Shaping a nanobody to fit a TNase-like domain

The target, a TNase-like domain-containing protein from Alphaproteobacteria, poses a mixed chemical problem. Its helices and loops set nonpolar side chains beside acidic ones, so a binder must cover greasy surface while accommodating charges that prefer water. Every structure and binding effect here is computed and still awaits experimental testing.

Target sequence: MSLFTYRARLSETSKTHPIYDADTVRLVADLGFGLLSELGPCRLYGIDAPEMRGADRPAGIAARDFLRALIAPGQWFTIRTFRDEKGKYGRYLCEIILADGTNVNELLVESGHAVTREY

Starting nanobody: QVQLVESGGGVVQAGGSLRLSCAASGSTDSIKTMAWYRQAPGNVRRLVAAIVIKRNRKNYEDSVRGRFTISRDNAENTVSLQMNSLKPEDTAIYYCNVFSSSQSGGKPTDSWGQGTQVTVSS

In silico complex, binder last:
């Protein structure tokens, strides 16, 4: 299902933090040849994090803060995308692989901050 | 369902070291992450360090990276925070935290200790 691999980092084009919750992040991809692409919000493939609204908000904040501590601004990492088109909510689907080999999507589940999403 | 007891706080001079310890009891088999948070006066509680049990994966807030070390003793369900090169800005109440979550889509549940004061004087 994954079709493409890119080097990427958190997007820094807005005053708001690019990590709003633990399953959506704003990314910039390096396409090579000096070309950077603002992907906008990207959905972390295969997982669900607690909602940032309503009764789940405390758990959502905890998950978000865990992810924010895991990925720093300016850090480059690898993403694997699933189709080069936005899904039905206007977001690309991706996995994030850190330099040490950590799959961020899997770590969020292993930490208890997210659950697996079945398709 | 998980009870947490912190120890090791105190007053120390800048540049000094402290080791915090937290013992977990109760339903400990379901713990996914053990962590330390801190809260300075007038501020919100913030994550300092976490260790994900399955992979023993340690994660640190940027301001403590290289100075603090989180570690876990499996035999005693104890998480520790070694704090070196302490600065006055590290002054806070430090809280032990554990996260437990069902893989079947249950909401995360967490447990907190009562907190232990760390004061770093210049």
């Amino acid at each position: 299902m994954s079709l493409f691999t890119y080097r990427a980092r958190l997007s820094e084009t807005s005053k708001t933090h690019p990590i709003y919750d633990a399953d959506t992040v704003r990314l910039v991809a390096d396409l090579g040849f000096g070309l950077l692409s603002e992907l906008g919000p990207c959905r972390l493939y295969g997982i669900d994090a607690p909602e940032m609204r309503g009764a789940d908000r405390p758990a959502g904040i905890a998950a978000r803060d865990f992810l924010r501590a895991l990925i720093a601004p300016g850090q480059w990492f690898t993403i694997r995308t699933f189709r080069d088109e936005k899904g039905k909510y206007g977001r690309y689907l991706c996995e994030i692989i850190l330099a040490d080999g950590t799959n961020v999507n899997e770590l969020l589940v292993e930490s208890g901050h997210a659950v697996t999403r079945e398709y | 369902q998980v009870q947490l007891v912190e120890s090791g706080g105190g007053v120390v001079q800048a540049g000094g070291s402290l080791r915090l310890s937290c013992a977990a009891s109760g339903s400990t088999d379901s713990i996914k992450t053990m962590a330390w948070y801190r809260q300075a006066p007038g501020n919100v509680r913030r994550l300092v360090a976490a260790i994900v049990i399955k992979r023993n994966r340690k994660n640190y807030e940027d301001s403590v990276r290289g100075r603090f070390t989180i570690s876990r003793d499996n035999a005693e369900n104890t998480v520790s925070l070694q704090m070196n090169s302490l600065k006055p800005e590290d002054t806070a109440i430090y809280y032990c935290n554990v996260f437990s979550s069902s893989q079947s889509g249950g909401k995360p549940t967490d447990s907190w200790g009562q907190g232990t004061q760390v004061t770093v004087s210049s």

Numbering is sequential along each chain, not by an antibody scheme. Edits are always in the binder, and each mutant is built from and compared with the reference, the best design so far.

1. What happens to affinity with G106K, where the CDR3 glycine only grazes target Val115? Result: predicted affinity holds steady. Lysine finds no lasting partner, so its charge probably stays in solvent.

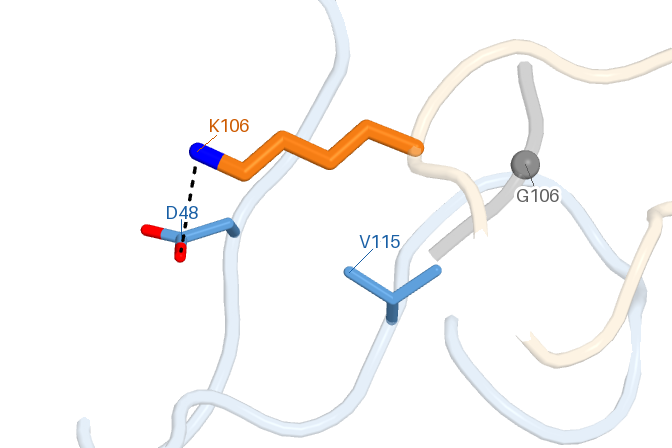
G106K near target Asp48 and Val115, with the old binder overlaid on the new pose (old residue gray, new orange, target blue). The close-ups each come from a single predicted structure, whose polar contacts are dashed; the description keeps to bonds found in a majority of the models.

2. CDR3 Pro108 rests on target Pro50 and Ala59. Is P108I enhancing, neutral or detrimental? Result: neutral, by prediction. Isoleucine keeps target Pro50 and exchanges Ala59 for Ala114 and Val115. Binder Tyr37 gains a backbone hydrogen bond to target Ala62, while binder Lys107 loses its salt bridge to target Asp56. Gains and losses may cancel.

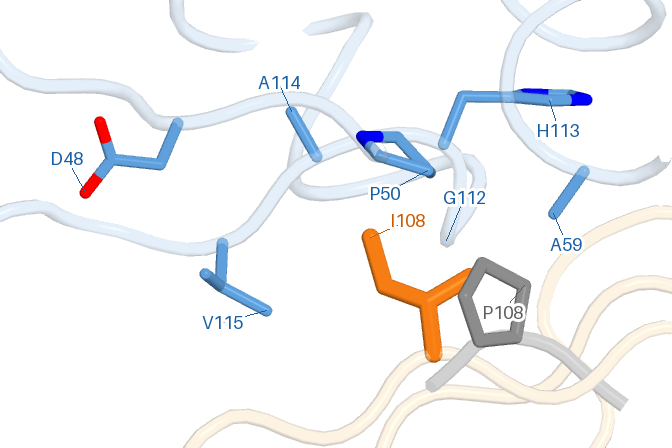
P108I among target Pro50, Ala59, Ala114 and Val115.

3. CDR2 Arg57 forms a salt bridge with target Asp100, hydrogen-bonds to Thr102 and lies against Leu107. Good or bad for binding: R57G? Result: very bad in the model. No reliable pose emerges, plausibly because glycine removes all that side-chain support and loosens the loop.

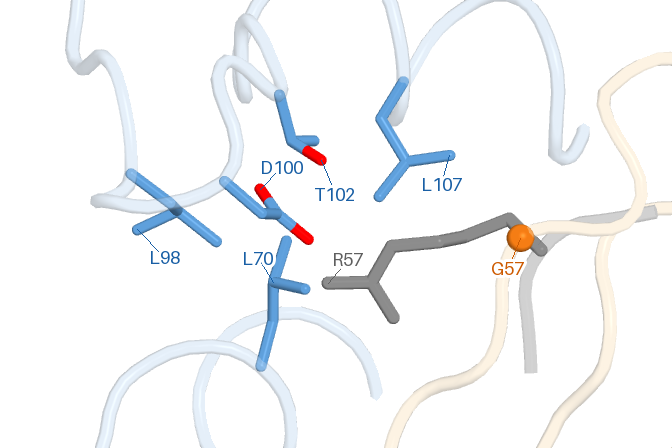
R57G near target Asp100, Thr102 and Leu107.

4. How does affinity respond to P108N, replacing the proline on target Pro50 and Ala59? Result: predicted affinity falls sharply. The binder has no convincing placement. An amide probably suits this nonpolar patch less well than proline or isoleucine.

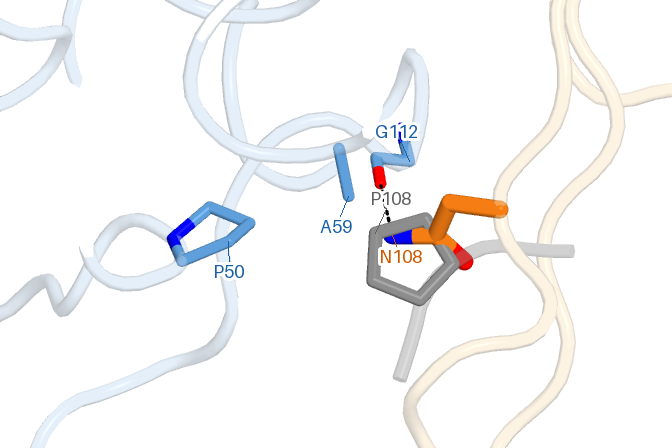
P108N near target Pro50, Ala59 and Gly112.

5. CDR3 Ser101 has no consistent target contact. How would you classify S101Q? Result: predicted to be detrimental. Glutamine merely brushes target Val109, Gly112 and Val115, which does not explain the loss.

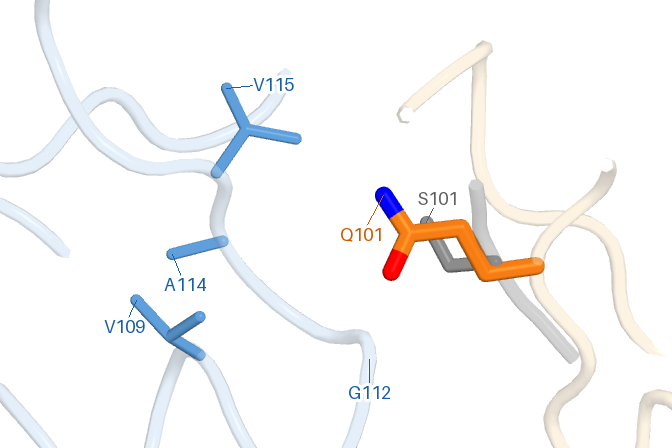
S101Q beside target Val109, Gly112 and Val115.

6. Arg57 touches target Asp100, Thr102 and Leu107, Pro108 touches target Pro50 and Ala59, and CDR3 Asp110 has no steady partner. Good or bad: R57Y+P108I+D110A? Result: good for predicted binding, and this mutant becomes the reference. Tyr57 covers target Leu70 and Leu107, Ile108 meets target Pro50, Ala114 and Val115, and Ala110 reaches target Ala59. Nonpolar packing seems to outweigh lost salt bridges. P108I alone was neutral, so the gain likely needs at least one of the other edits.

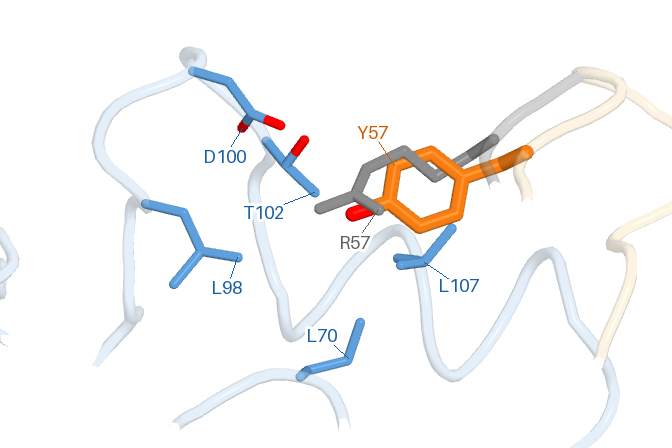
R57Y among target Leu70, Asp100, Thr102 and Leu107.

7. CDR2 Val52 nestles against target Phe66, Leu107 and Ser111. What does V52I do to affinity? Result: computed affinity drops steeply. Isoleucine touches the same residues, so contacts alone give no explanation. Its extra carbon may crowd a snug space.

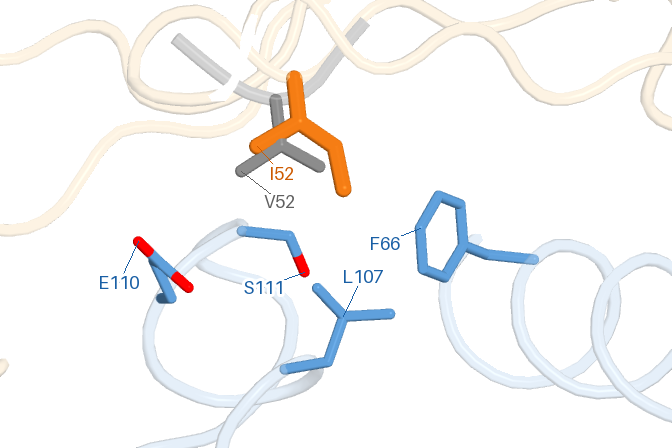
V52I against target Phe66, Leu107, Glu110 and Ser111.

8. CDR2 Asn59 hydrogen-bonds to the target Phe66 backbone and touches Ala69 and Leu70. CDR3 Phe99 covers target Ala59, Ala62, Gly112 and His113, while Gly106 skims target Val115. Is N59S+F99W+G106L enhancing, neutral or detrimental? Result: detrimental in the model. Ser59 loses the hydrogen bond, Trp99 gains one to target His113 but leaves Gly112, and Leu106 adds little. Binder Tyr37 also releases target Ala62. A weaker grip on that helix may be responsible, though no edit is isolated.

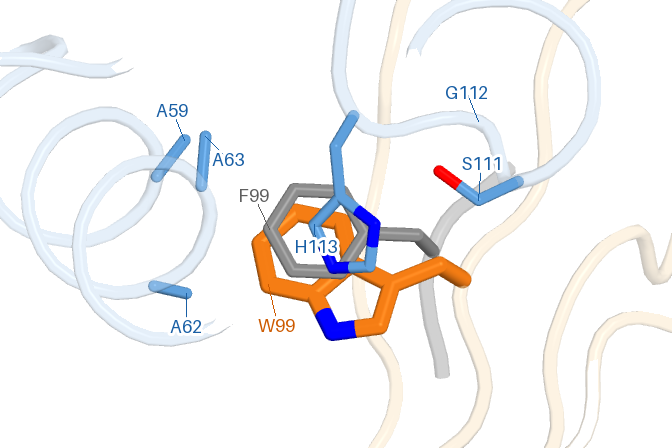
F99W near target Ala59, Ala62, Gly112 and His113.

9. CDR1 Thr33 hydrogen-bonds to the target Ser111 backbone and leans on Ser111 and His113. Good or bad: T33G? Result: predicted to be very bad. Glycine makes only a backbone-to-backbone bond with target Ser111, suggesting that a side chain is needed to seat the loop.

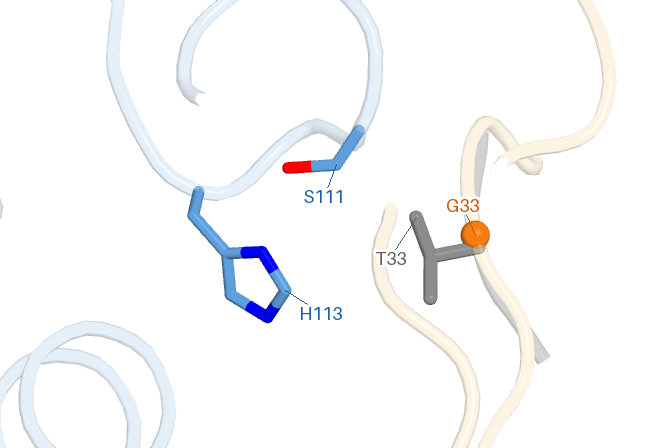
T33G beside target Ser111 and His113.

10. Ser101 grazes target Gly112 and Val115, Gly106 grazes target Val115, and Ile108 contacts target Pro50, Ala114 and Val115. What happens with S101Q+G106Y+I108T? Result: predicted affinity holds steady. Gln101 and Tyr106 only skim target Val115, and Thr108 shifts to target Gly112. The earlier penalty for S101Q is absent or offset here, for reasons the contacts leave unclear.

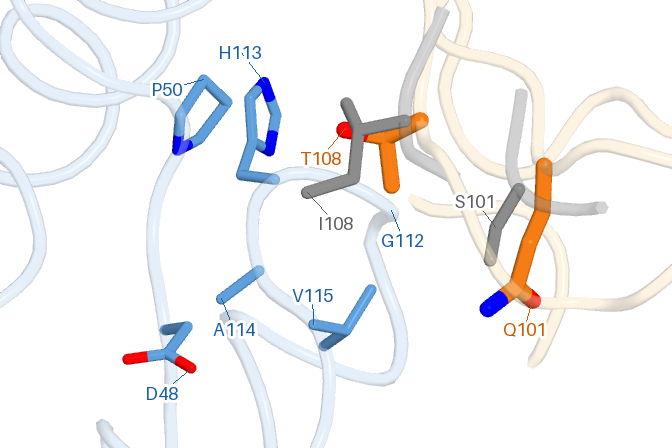
I108T and S101Q near target Pro50, Gly112, Ala114 and Val115.

11. CDR2 Asn56 has no lasting contact, Tyr57 covers target Leu70 and Leu107, and Phe99 spans target Ala59, Ala62, Gly112 and His113. How would you classify N56G+Y57R+F99W? Result: strongly detrimental, as computed. Gly56 stays out of contact and Arg57 regains target Asp100, but Trp99 leaves target Gly112. Binder Tyr37 and Asn59 both lose their hydrogen bonds to the target backbone, so the binder may sit less squarely. Blame cannot be assigned to one edit.

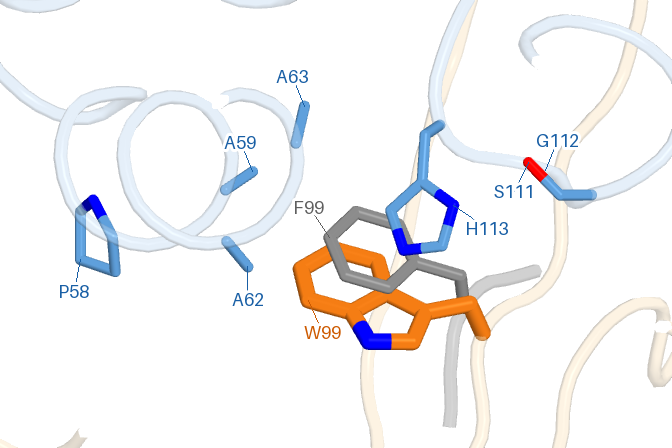
F99W among target Ala59, Ala62, Gly112 and His113.

12. Thr33 bonds to the target Ser111 backbone and touches Ser111 and His113. Good or bad: T33S? Result: good for predicted binding, and this mutant becomes the reference. Serine keeps the hydrogen bond but leaves target His113. Binder Val52 now reaches target Glu110, and Tyr57 reaches target Thr102. Dropping the methyl while keeping the hydroxyl may let the binder settle closer.

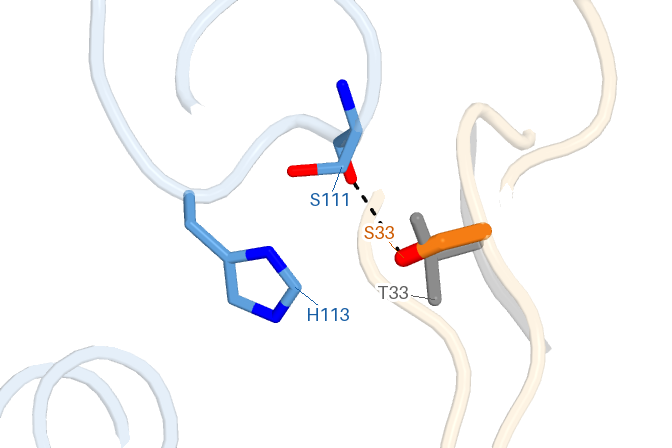
T33S beside target Ser111 and His113.

13. Tyr57 lies on target Leu70, Thr102 and Leu107. How does affinity respond to Y57E? Result: predicted affinity falls. Glutamate hardly reaches target Thr102 and Leu107, and binder Asn59 loses target Phe66 and Ala69. A short acid probably covers the leucines poorly and may be repelled by target Asp100.

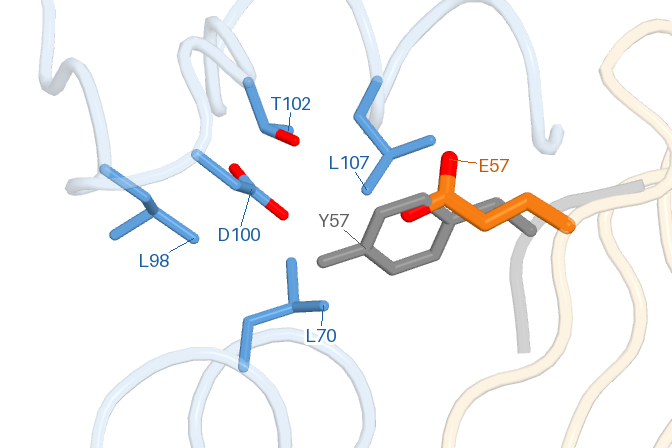
Y57E near target Leu70, Asp100, Thr102 and Leu107.

14. CDR1 Lys32 touches target Ser111 and Gly112, Ser33 bonds to target Ser111, and Ala110 meets target Ala59. Is K32R+S33Y+A110I enhancing, neutral or detrimental? Result: predicted to be detrimental. Arg32 bonds to the target Val109 backbone, and Ile110 keeps target Ala59. Tyr33 spreads over target Phe66, Ser111 and His113 but loses the hydrogen bond. Binder Tyr37 and Leu47 part from target Ala62 and Asp65, so the combined bulk may prop the interface open.

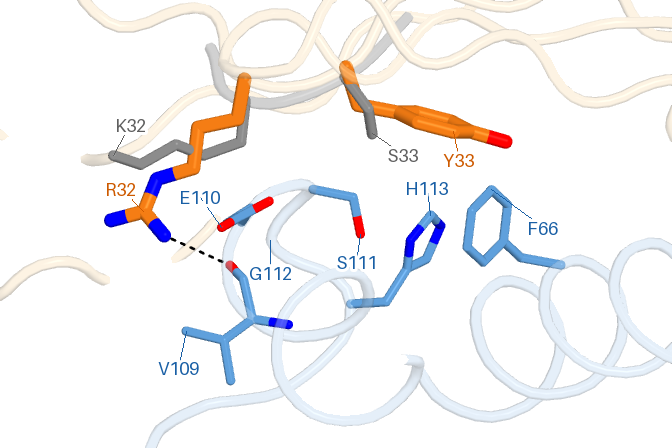
K32R and S33Y near target Phe66, Val109, Ser111 and His113.

15. With Ser33 in place, Val52 contacts target Phe66, Leu107, Glu110 and Ser111. Good or bad in this setting: V52I? Result: bad in the model. Isoleucine keeps all these partners, but binder Lys54 loses target Glu110 and Tyr57 loses target Thr102, again consistent with crowding.

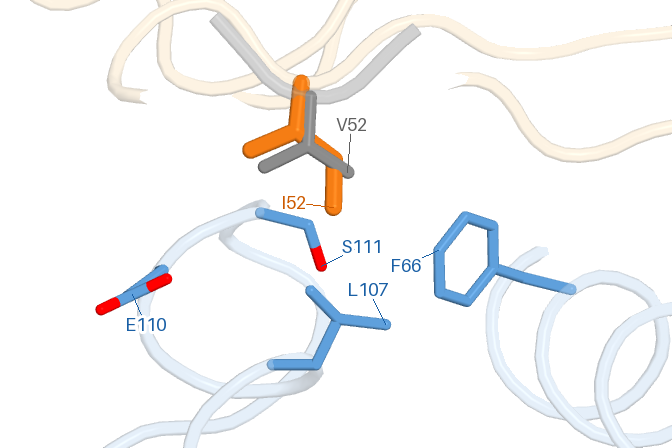
V52I among target Phe66, Leu107, Glu110 and Ser111.

16. Tyr57 covers target Leu70, Thr102 and Leu107, Phe99 covers target Ala59, Ala62, Gly112 and His113, and Ile108 covers target Pro50, Ala114 and Val115. What happens with Y57R+F99W+I108T? Result: computed affinity falls. Arg57 pairs with target Asp100, and Thr108 bonds to the backbone of target Gly112, which Trp99 vacates. Binder Tyr37 and Asn59 lose their backbone hydrogen bonds. The new polar links apparently fail to repay these losses and the reduced packing.

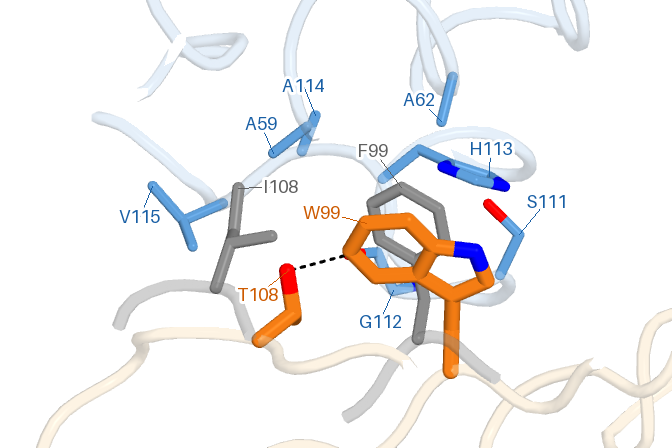
F99W and I108T near target Ala59, Ala62, Gly112, His113 and Val115.

17. Val52 fits against target Phe66, Leu107, Glu110 and Ser111. How would you classify V52S? Result: strongly detrimental, by prediction. Serine only brushes target Leu107 and Ser111, and binder Trp112 loses target Ala62. A small polar group probably leaves this greasy hollow underfilled.

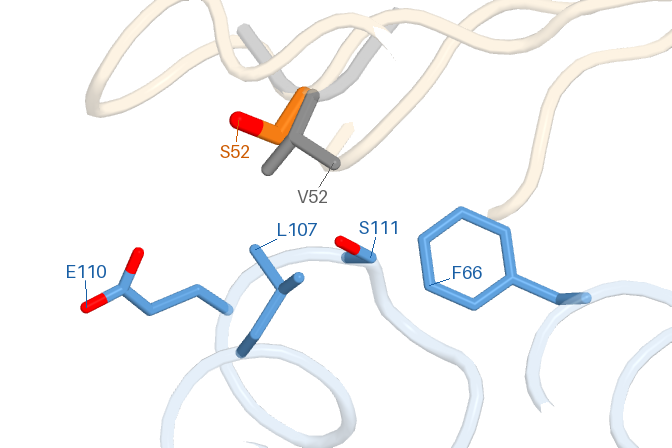
V52S near target Phe66, Leu107, Glu110 and Ser111.

18. Gly106 scarcely reaches target Val115. Good or bad: G106Y? Result: neither, in the model. Tyrosine does rest on target Val115, but this seemingly peripheral contact brings no clear gain, and the reference stands.

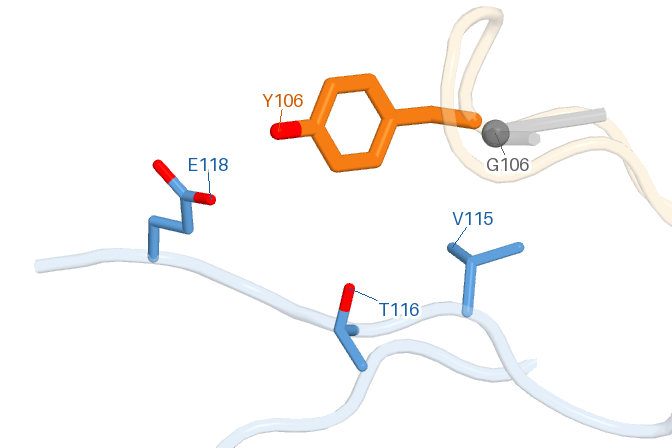
G106Y beside target Val115, Thr116 and Glu118.

The best design is mutant 12, carrying T33S+R57Y+P108I+D110A. It is predicted to bind far better than the start, with a confidently modelled interface.

Final sequence: QVQLVESGGGVVQAGGSLRLSCAASGSTDSIKSMAWYRQAPGNVRRLVAAIVIKRNYKNYEDSVRGRFTISRDNAENTVSLQMNSLKPEDTAIYYCNVFSSSQSGGKITASWGQGTQVTVSS

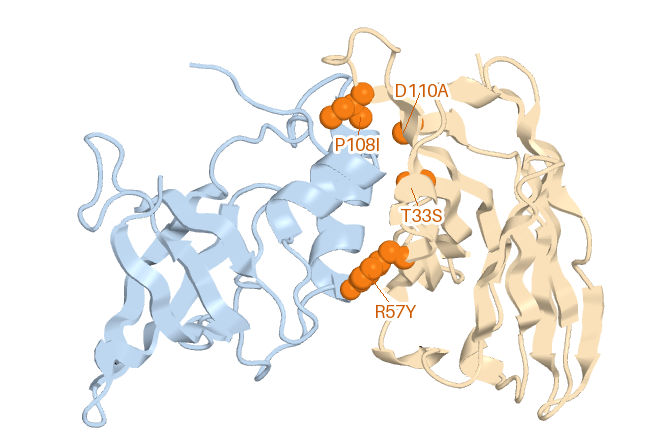
The final complex, target pale blue and binder pale orange, with side chains changed from the start as orange spheres.

What does this target want? The predictions favor closely fitted nonpolar packing, secured by hydrogen bonds to its backbone. Binder position 52 needs valine's size against target Phe66 and Leu107, and position 33 does best with a small hydroxyl at target Ser111. Position 57 appears to favor tyrosine over the target leucines, with arginine workable. Ile108 and Ala110 suit the patch around target Pro50 and Ala59, although neither shows a benefit on its own.

The predictions also favor keeping Phe99, along with the bonds from Asn59 and framework Tyr37 to the backbone of target Phe66 and Ala62. Position 106 seems to offer little. Avoid glycine at 33 or 57, glutamate at 57, asparagine at 108, and isoleucine or serine at 52. Treat glutamine at 101 with caution, and likewise tryptophan at 99, which appears only in combinations, all predicted to bind worse.